Student: The target is a bacterial stress responsive protein.

Target sequence: MVLLKIRDDVSADGVDAVFAALARLEERIEGILSFSGGAYCSGEGLERGFTHGFCMTFTDAVARDAYLPHPEHEAVKAMVLEVLDGGLDGVVAFDYES

Starting antibody Fv: VH: EVQLQQSGAELVKPGASVKLSCTASGFTFDGDSMHWVKQRPEQGLEWIGRILPPLGVAKYDPKFQGKATITADTSSNTAYLQLSSLTSEDTAVYYCARGEDFGYWGQGTTLTVSS VL: DIVLTQSQKFMSTSVGDRVSVTCKASQNVGNNLAWYQQKPGQSPKALIYSASYRYSGVPDRFTGSGSGTDFTLTISNVQSEDLAEYFCQQSNSLPFTFGGGTKLEIK

The two are predicted to dock like this:
């Protein structure tokens, strides 16, 4: 699970391009079971400045570990970093097994 | 199959500008980075810059700021390198490469700057 | 800029030998180091990404190792077609940079 602080000056088309690229990783990297993501939509106001998030499910921890250095993932990571507010301070990654 | 096809060799005069192209096939410009690399025999490989085509954002090595302009056309899957105010130092082979790991390389374009 | 140093510009070896090409980074690059092969008259070809992962189609005799600042490309059972120049490249920080190259000669 990943939370993102996307800058206010990024257009809706730019955000869509980032999420489309993330979604296509399922087709390009073996071991991804599912992808979902989008903008913060709760009225509770507990987002703490994070504007978007996504969740990616893998077949197992080995598949997740192979995903992280994968060349296709690195290209999409460059796109994500380009739109973040504060660089890596604009991302929280939280992985878990279920 | 992913392939990167670069434009043909160029012979140009000092002071001119040139625009080199790199067309991708076997994938679309929708989640990748495209890079340009300069090679001279005594200088080795030099990274010029990259573009993130879906975002239209280009970044450059400071040595190429003002010399190089990188653009992309996602509808034609083509990246471009424009070099301005050409000098003999710009004589080189120029490669395009796909991805942050440079997993795919074009065949190279020879640029000769000669009076 | 992160400087990558390949201390040996030329190496000579024989078919069947084991050879190691070294690359030293001026700053910690983690595992963000790749290796490329360039045969005479050809464009570079990707061998290793993320320090130790082989690209599809790269023979098992090519092995990448190391992390941080010290990296090695090892070629075991050298073949005549391994005659090439080998470059390391870092992708940890912009601008991306290349090593100066190591020319491997057979015989």
């Amino acid at each position: 699970m990943v939370l993102l602080k996307i800058r206010d000056d990024v257009s809706a088309d730019g955000v869509d391009a980032v999420f489309a690229a993330l979604a296509r990783l399922e087709e390009r990297i073996e071991g991804i079971l599912s992808f979902s993501g989008g903008a913060y939509c709760s009225g509770e106001g507990l987002e703490r400045g994070f504007t978007h998030g996504f969740c990616m499910t893998f077949t197992d921890a080995v598949a997740r570990d192979a995903y992280l250095p994968h060349p296709e993932h690195e290209a999409v990571k460059a796109m994500v970093l380009e739109v973040l507010d504060g660089g890596l301070d604009g991302v929280v990654a939280f992985d878990y097994e279920s | 199959e992913v392939q990167l096809q670069q434009s043909g060799a160029e012979l140009v005069k000092p002071g001119a500008s040139v625009k080199l192209s790199c067309t991708a096939s076997g994938f679309t410009f929708d989640g990748d980075s495209m890079h340009w690399v300069k090679q001279r025999p005594e200088q080795g490989l030099e990274w010029i810059g990259r573009i993130l085509p879906p975002l239209g954002v280009a970044k450059y090595d400071p040595k190429f700021q003002g010399k190089a302009t990188i653009t992309a056309d996602t509808s034609s899957n083509t990246a471009y390198l424009q070099l301005s105010s050409l000098t003999s130092e710009d004589t080189a082979v120029y490669y395009c490469a796909r991805g942050e790991d440079f997993g795919y390389w074009g065949q190279g374009t020879t640029l000769t700057v000669s009076s | 800029d992160i400087v990558l140093t390949q201390s040996q510009k030329f190496m000579s070896t024989s078919v069947g030998d084991r050879v190691s090409v070294t690359c030293k980074a001026s700053q910690n690059v983690g595992n963000n180091l790749a290796w490329y092969q360039q045969k005479p008259g050809q464009s570079p070809k990707a061998l290793i990404y993320s320090a130790s992962y082989r690209y599809s189609g790269v023979p098992d005799r090519f092995t990448g190792s190391g992390s941080g600042t010290d990296f090695t490309l090892t070629i075991s059972n050298v073949q005549s077609e391994d005659l090439a120049e080998y470059f390391c490249q870092q992708s940890n920080s912009l601008p991306f940079t290349f090593g100066g190259g190591t020319k491997l000669e057979i015989k």

Structures and binding effects alike are computed, and none has been tested experimentally.

Numbering each chain sequentially, is the candidate with HC G31D/G99Q and LC N32E/S91Y predicted to bind less or more avidly than the start?

Tutor: More avidly, so it becomes the template. HC Gly31 only grazed the target, whereas Asp31 rests on target Ala21 and forms salt bridges with Arg24 and Arg28, despite nearby Glu72. The other positions previously had no steady contact. Now HC Gln99 meets target Pro71, LC Tyr91 meets Glu74, and LC Glu32 pairs with Lys77, though close to Glu74. No single substitution can take the credit.

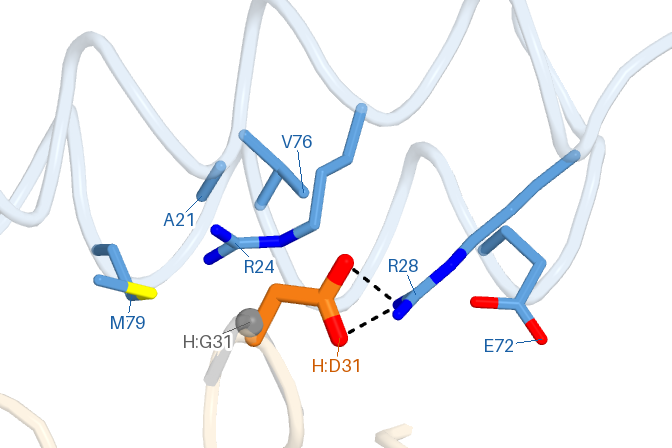
HC G31D by target Ala21, Arg24 and Arg28, with the old side chain gray, the new orange and the target blue. These views use one predicted model apiece and draw its polar contacts as dashes; the text goes by what most predictions agree on, which may be fewer bonds.

Student: Is LC Y49Q bad news for predicted binding?

Tutor: Yes, very bad. LC Tyr49, a framework residue, lies against target Pro71, and with glutamine no reliable complex emerges. Aromatic rings stack well on proline, which a flexible amide probably cannot imitate.

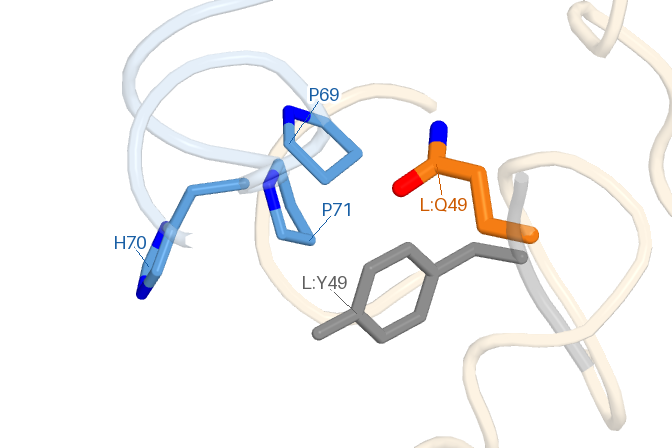
LC Y49Q by target Pro69, His70 and Pro71.

Student: Does HC Q99F favour or disfavour binding in the model?

Tutor: It strongly disfavours it. HC Gln99, in CDR-H3, also touches target Pro71, yet a ring here leaves the binding mode uncertain. Phenylalanine may be too bulky, or too nonpolar beside target Glu72.

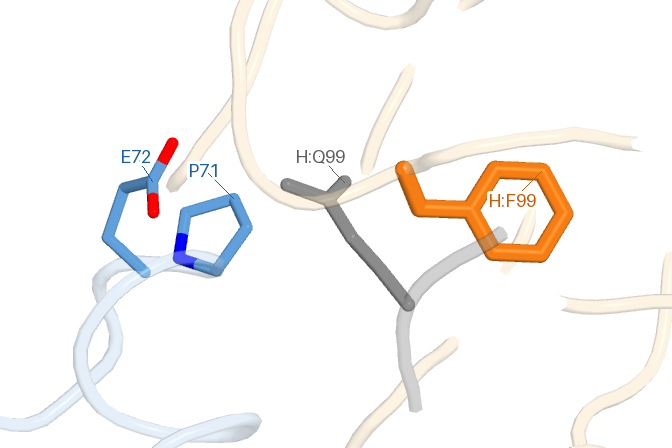
HC Q99F by target Pro71 and Glu72.

Student: In which direction does HC D31E/D32Y/R98H/D101W push predicted binding?

Tutor: Downward. HC Glu31 keeps the arginine salt bridges, HC Tyr32 hydrogen-bonds to target Arg28 and Glu72, and HC Trp101 reaches Glu74 as well as Pro71. But HC His98 loses the salt bridge to target Glu72, while HC Gln99 and Glu100 let go of Pro71 and Glu74. The new contacts apparently fail to offset the losses.

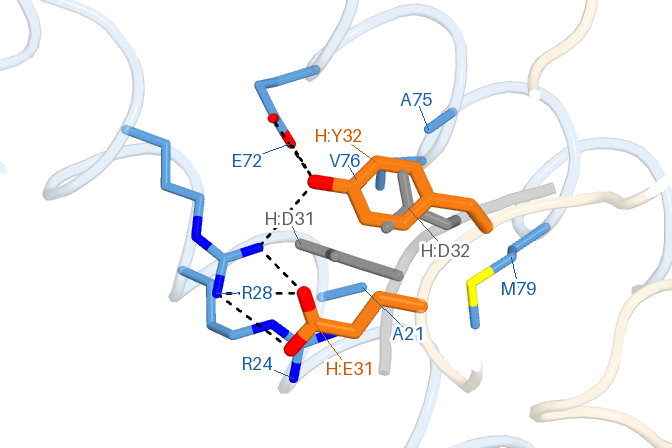
HC D31E/D32Y by target Arg24, Arg28, Glu72 and Ala75.

Student: If the binder carried HC R50K/V57I/R98S and LC Y49R, would its computed binding get stronger?

Tutor: No, it would weaken sharply, with no dependable placement on the target. In the template, HC Arg50 grazes target Ala78, HC Val57 touches Glu82, HC Arg98 pairs with Glu72, and LC Tyr49 covers Pro71. Losing that ring is a plausible cause, though not isolated here.

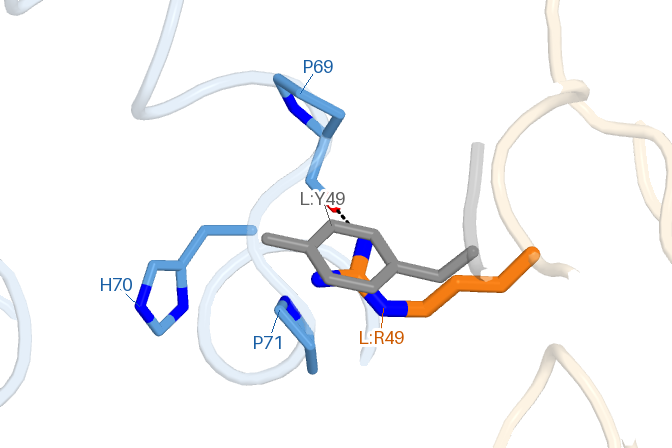
LC Y49R by target Pro69, His70 and Pro71.

Student: Suppose I introduce HC D31E/R50E/E100R and LC S50D. What happens to predicted binding?

Tutor: It decreases steeply, and the docking becomes uncertain. HC Arg50 and Glu100 both border target Ala78, with Glu100 also against Glu74, while LC Ser50 brushes Pro69. Reversing two charges and adding another may upset the local balance, but the contacts cannot identify a culprit.

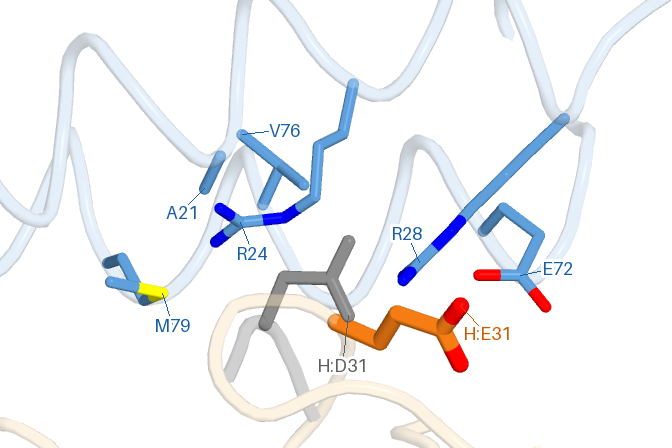
HC D31E, overlaid on the template's pose, by target Arg24 and Arg28.

Student: Is the HC D101S candidate expected to bind less or more avidly than the template?

Tutor: More avidly, and it is the new template. HC Asp101 pressed against target Pro71, whereas serine only skims it. The gain may come from removing a charge beside a nonpolar ring and near target Glu72 and Glu74.

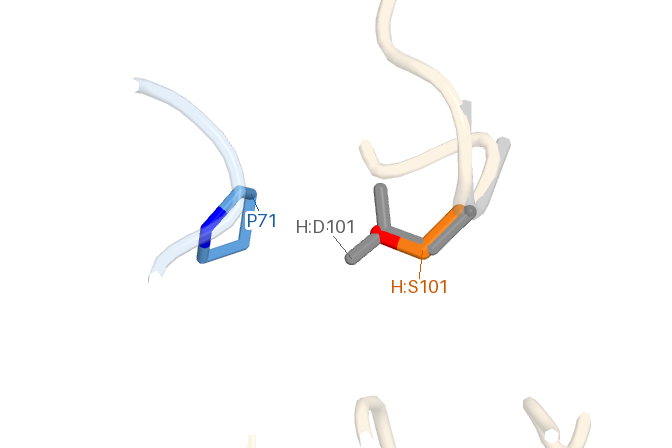
HC D101S by target Pro71.

Student: Is HC T28D/S33I/L55V with LC Y49M bad news in the predictions?

Tutor: Yes, severely so, and no trustworthy complex forms. HC Thr28 and Ser33 only brushed target Arg28 and Ala75. HC Leu55, however, lay against Gly14, Met79, Glu82 and Val83, and LC Tyr49 against Pro69 and Pro71. Shortening the leucine or removing the ring could each cost nonpolar contact.

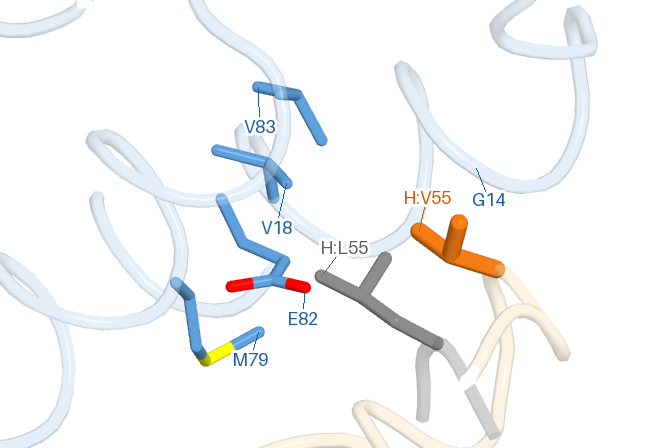
HC L55V by target Gly14, Met79, Glu82 and Val83.

Student: Does HC D31Y favour or disfavour modelled binding?

Tutor: Neither, it seems, so Asp31 stays. Tyrosine gives up the salt bridges to target Arg24 and Arg28, and HC Asp30 loses its backbone hydrogen bond to Arg24. In exchange, the ring lies along target Ala20, Ala21 and Arg24. Packing apparently can replace charge pairing here.

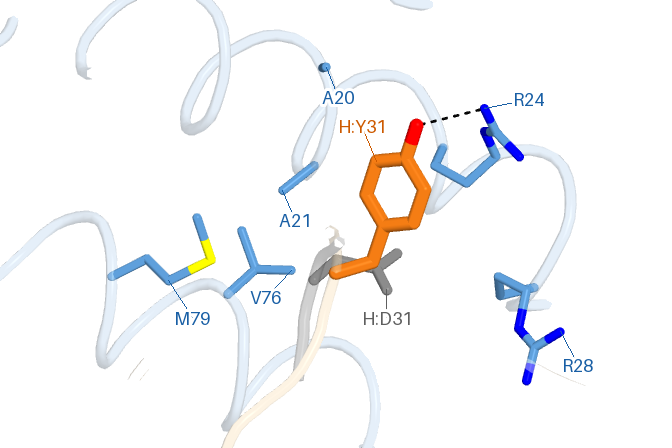
HC D31Y by target Ala20, Ala21, Arg24 and Arg28.

Student: Which way does HC D30L/V57N/E100I with LC E32Y push predicted binding?

Tutor: Far downward, leaving no credible pose. Every replaced residue had a partner: HC Asp30 met target Arg24, HC Val57 met Glu82, HC Glu100 met Glu74 and Ala78, and LC Glu32 paired with Lys77. Removing three acids together may cost too much polar complementarity.

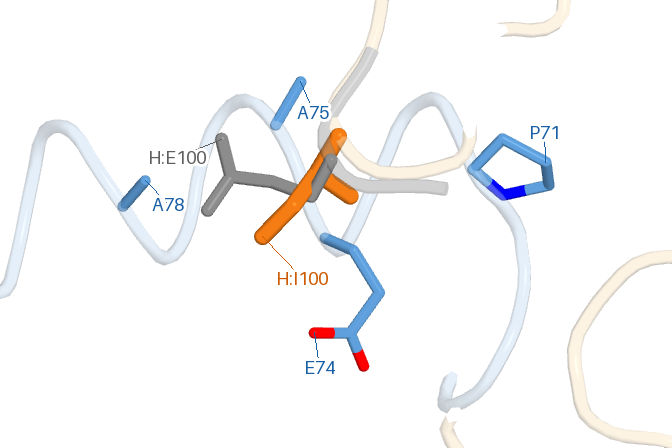
HC E100I by target Glu74, Ala75 and Ala78.

Student: With LC Y49L, would computed binding get stronger?

Tutor: No, it would weaken. Leucine retains target Pro71 but loses Pro69, while LC Tyr55 and Tyr91 slip off target Pro71 and Glu74. The setback is milder than with glutamine, suggesting that nonpolar character helps but the broad ring serves better.

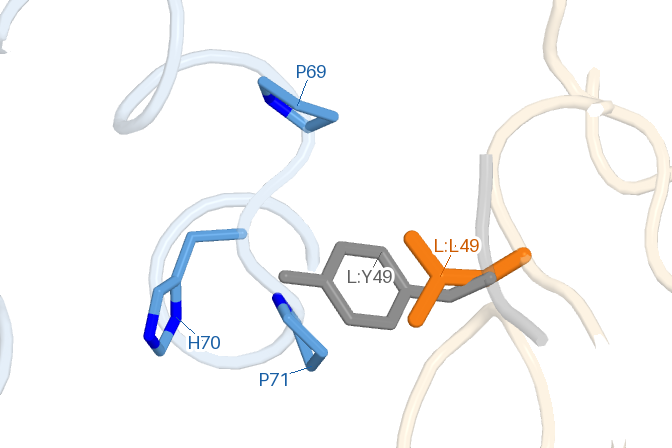
LC Y49L by target Pro69, His70 and Pro71.

Student: What happens to predicted binding if I introduce HC R98K?

Tutor: It stays about put, and the template keeps arginine. Lysine preserves the salt bridge to target Glu72 and avoids arginine's close approach to target Arg28. Either positive side chain seems adequate.

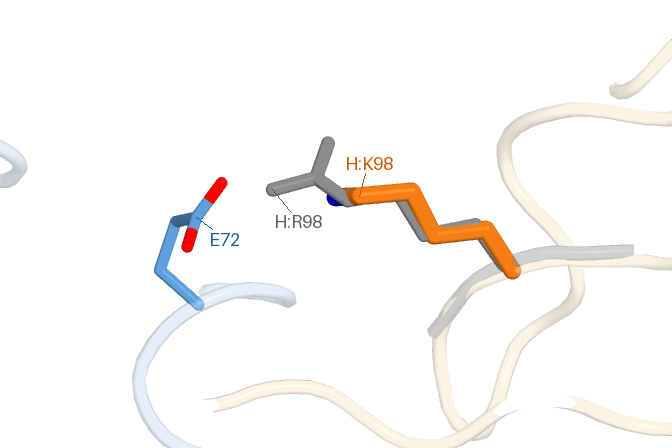
HC R98K by target Glu72.

Student: Should HC D30I/S33V/E100L with LC Y55F bind less or more avidly, according to the model?

Tutor: Much less avidly. HC Val33 sits more snugly on target Ala75, HC Gln99 gains a hydrogen bond to Glu72, and LC Phe55 still meets Pro71. But HC Ile30 loses the backbone hydrogen bond to target Arg24, and HC Leu100 keeps Glu74 without Ala78. LC Glu32 and Tyr91 also release target Lys77 and Glu74, so the damage may be distributed.

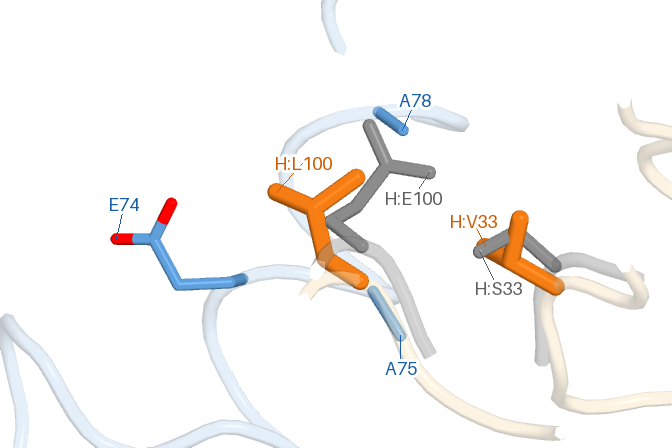
HC S33V/E100L by target Glu74, Ala75 and Ala78.

Student: Is HC P54A bad news for predicted binding?

Tutor: No, it's good news, and the template takes it. In CDR-H2, Pro54 leaned on target Met79, while alanine only grazes Met79 and Ala17. HC Asp31 gains contact with target Arg24, but HC Asp30's hydrogen bond and LC Glu32's salt bridge disappear. These contacts don't explain the gain; perhaps the loop settles better without proline.

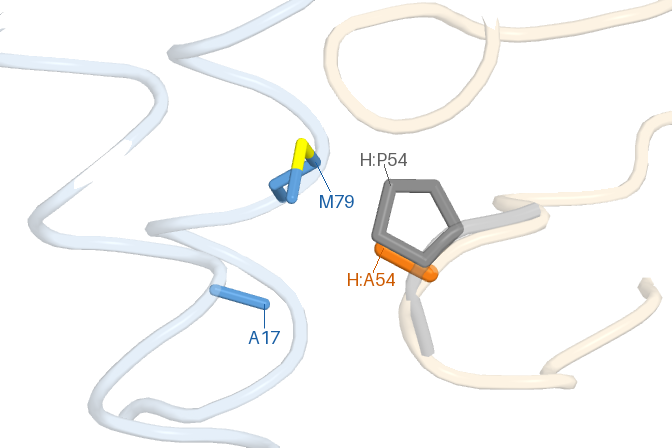
HC P54A by target Ala17 and Met79.

Student: Does HC L52N favour or disfavour computed binding?

Tutor: It disfavours it. HC Leu52 nestled against target Ala78, Met79 and Glu82, whereas asparagine just brushes Met79. HC Asp32 gains target Ala75, but HC Asp31 lies less closely on Arg24. A polar amide seems a poor match for this largely greasy helix surface.

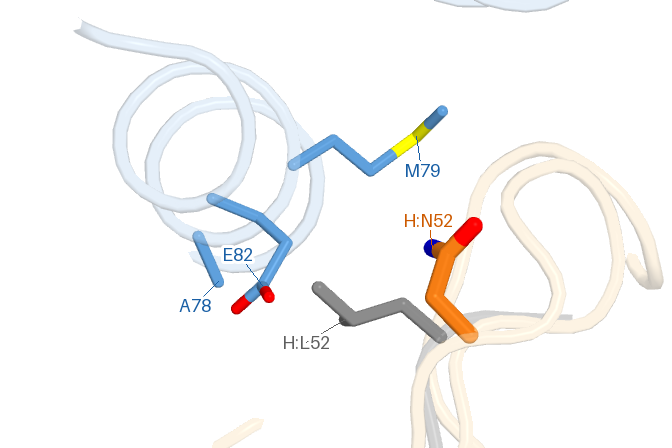
HC L52N by target Ala78, Met79 and Glu82.

Student: In which direction does HC D30F/D32A/V57I/G103D push predicted binding?

Tutor: Upward, and the template adopts all four. HC Asp30 hardly reached target Met79, while Phe30 rests on Ala17. HC Ala32 grazes target Ala75 and removes an acid from beside Glu72. HC Ile57 keeps target Glu82, and HC Asp103 newly skims Pro71. HC Arg50 also gains a salt bridge to target Glu82, and HC Ala54 closes on Met79, though HC Leu55 loses Glu82. Better packing and less repulsion may both contribute.

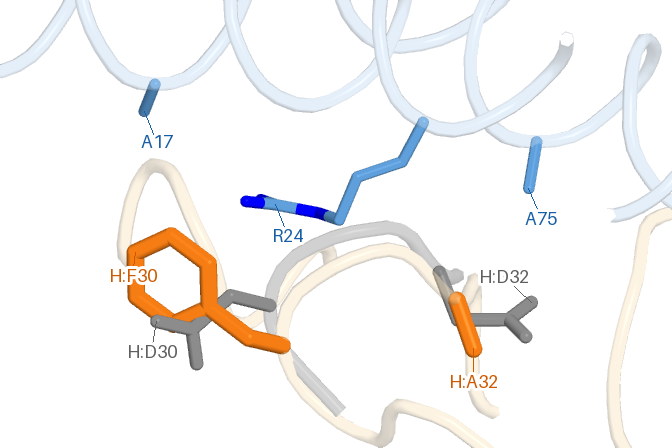
HC D30F/D32A by target Ala17, Arg24 and Ala75.

Student: If the binder carried HC A32V/R98N and LC S50Q/Y53H, would modelled binding get stronger?

Tutor: No, it would weaken greatly. HC Val32 still only grazes target Ala75, and LC Gln50 keeps Pro69. But HC Asn98 loses the salt bridge to target Glu72, and HC Gln99 its hydrogen bond there. LC His53 scarcely reaches target Pro69, which Tyr53 covered, while LC Tyr49 and Tyr55 lose Pro69 and Pro71 respectively. That whole patch seems to loosen.

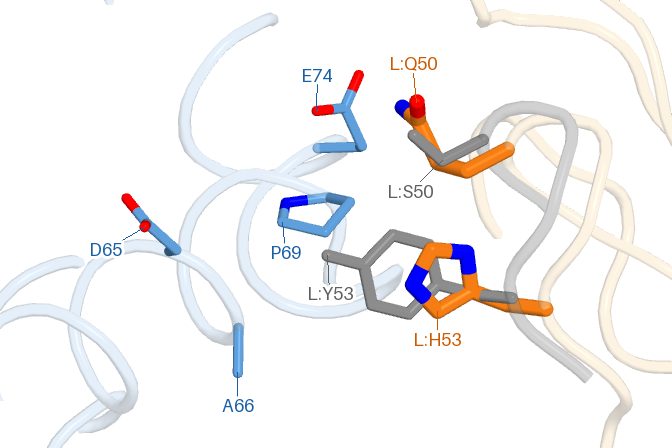
LC S50Q/Y53H by target Asp65, Ala66, Pro69 and Glu74.

Student: Which candidate comes out best overall?

Tutor: The one carrying HC D30F/G31D/D32A/P54A/V57I/G99Q/D101S/G103D and LC N32E/S91Y. It is predicted to bind far better than the start, with a confidently modelled interface.

Final sequence: VH: EVQLQQSGAELVKPGASVKLSCTASGFTFFDASMHWVKQRPEQGLEWIGRILPALGIAKYDPKFQGKATITADTSSNTAYLQLSSLTSEDTAVYYCARQESFDYWGQGTTLTVSS VL: DIVLTQSQKFMSTSVGDRVSVTCKASQNVGNELAWYQQKPGQSPKALIYSASYRYSGVPDRFTGSGSGTDFTLTISNVQSEDLAEYFCQQYNSLPFTFGGGTKLEIK

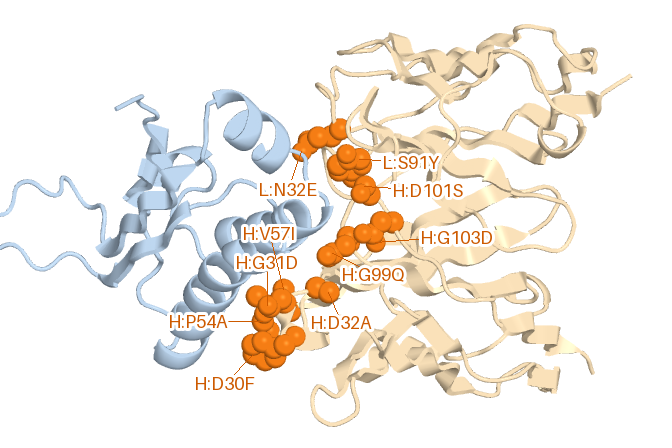
The final complex, with the target pale blue, the binder pale orange and side chains that differ from the start as orange spheres.

Student: What does this target want from a binder?

Tutor: The predictions favor aromatic rings over target Pro69 and Pro71, supplied by LC Tyr49, Tyr53 and Tyr55, with the clearest evidence for Tyr49. They favor nonpolar side chains, HC Leu52 and Leu55, around target Met79, with a small alanine at HC 54.

Around these patches, they favor a positive residue at HC 98 and glutamine at HC 99 for target Glu72, and aspartate or tyrosine at HC 31 beside target Arg24. The best candidate also sets HC Arg50 and Lys59 against target Glu82, LC Glu32 against Lys77, and HC Glu100 and LC Tyr91 against Glu74, although none of these is tested alone.

They disfavour removing the ring at LC 49, phenylalanine at HC 99, asparagine at HC 52, and aspartate rather than serine at HC 101. Candidates that drop the charge at HC 98 or replace HC Glu100 also fare worse, but always with other substitutions present, so those warnings are less certain.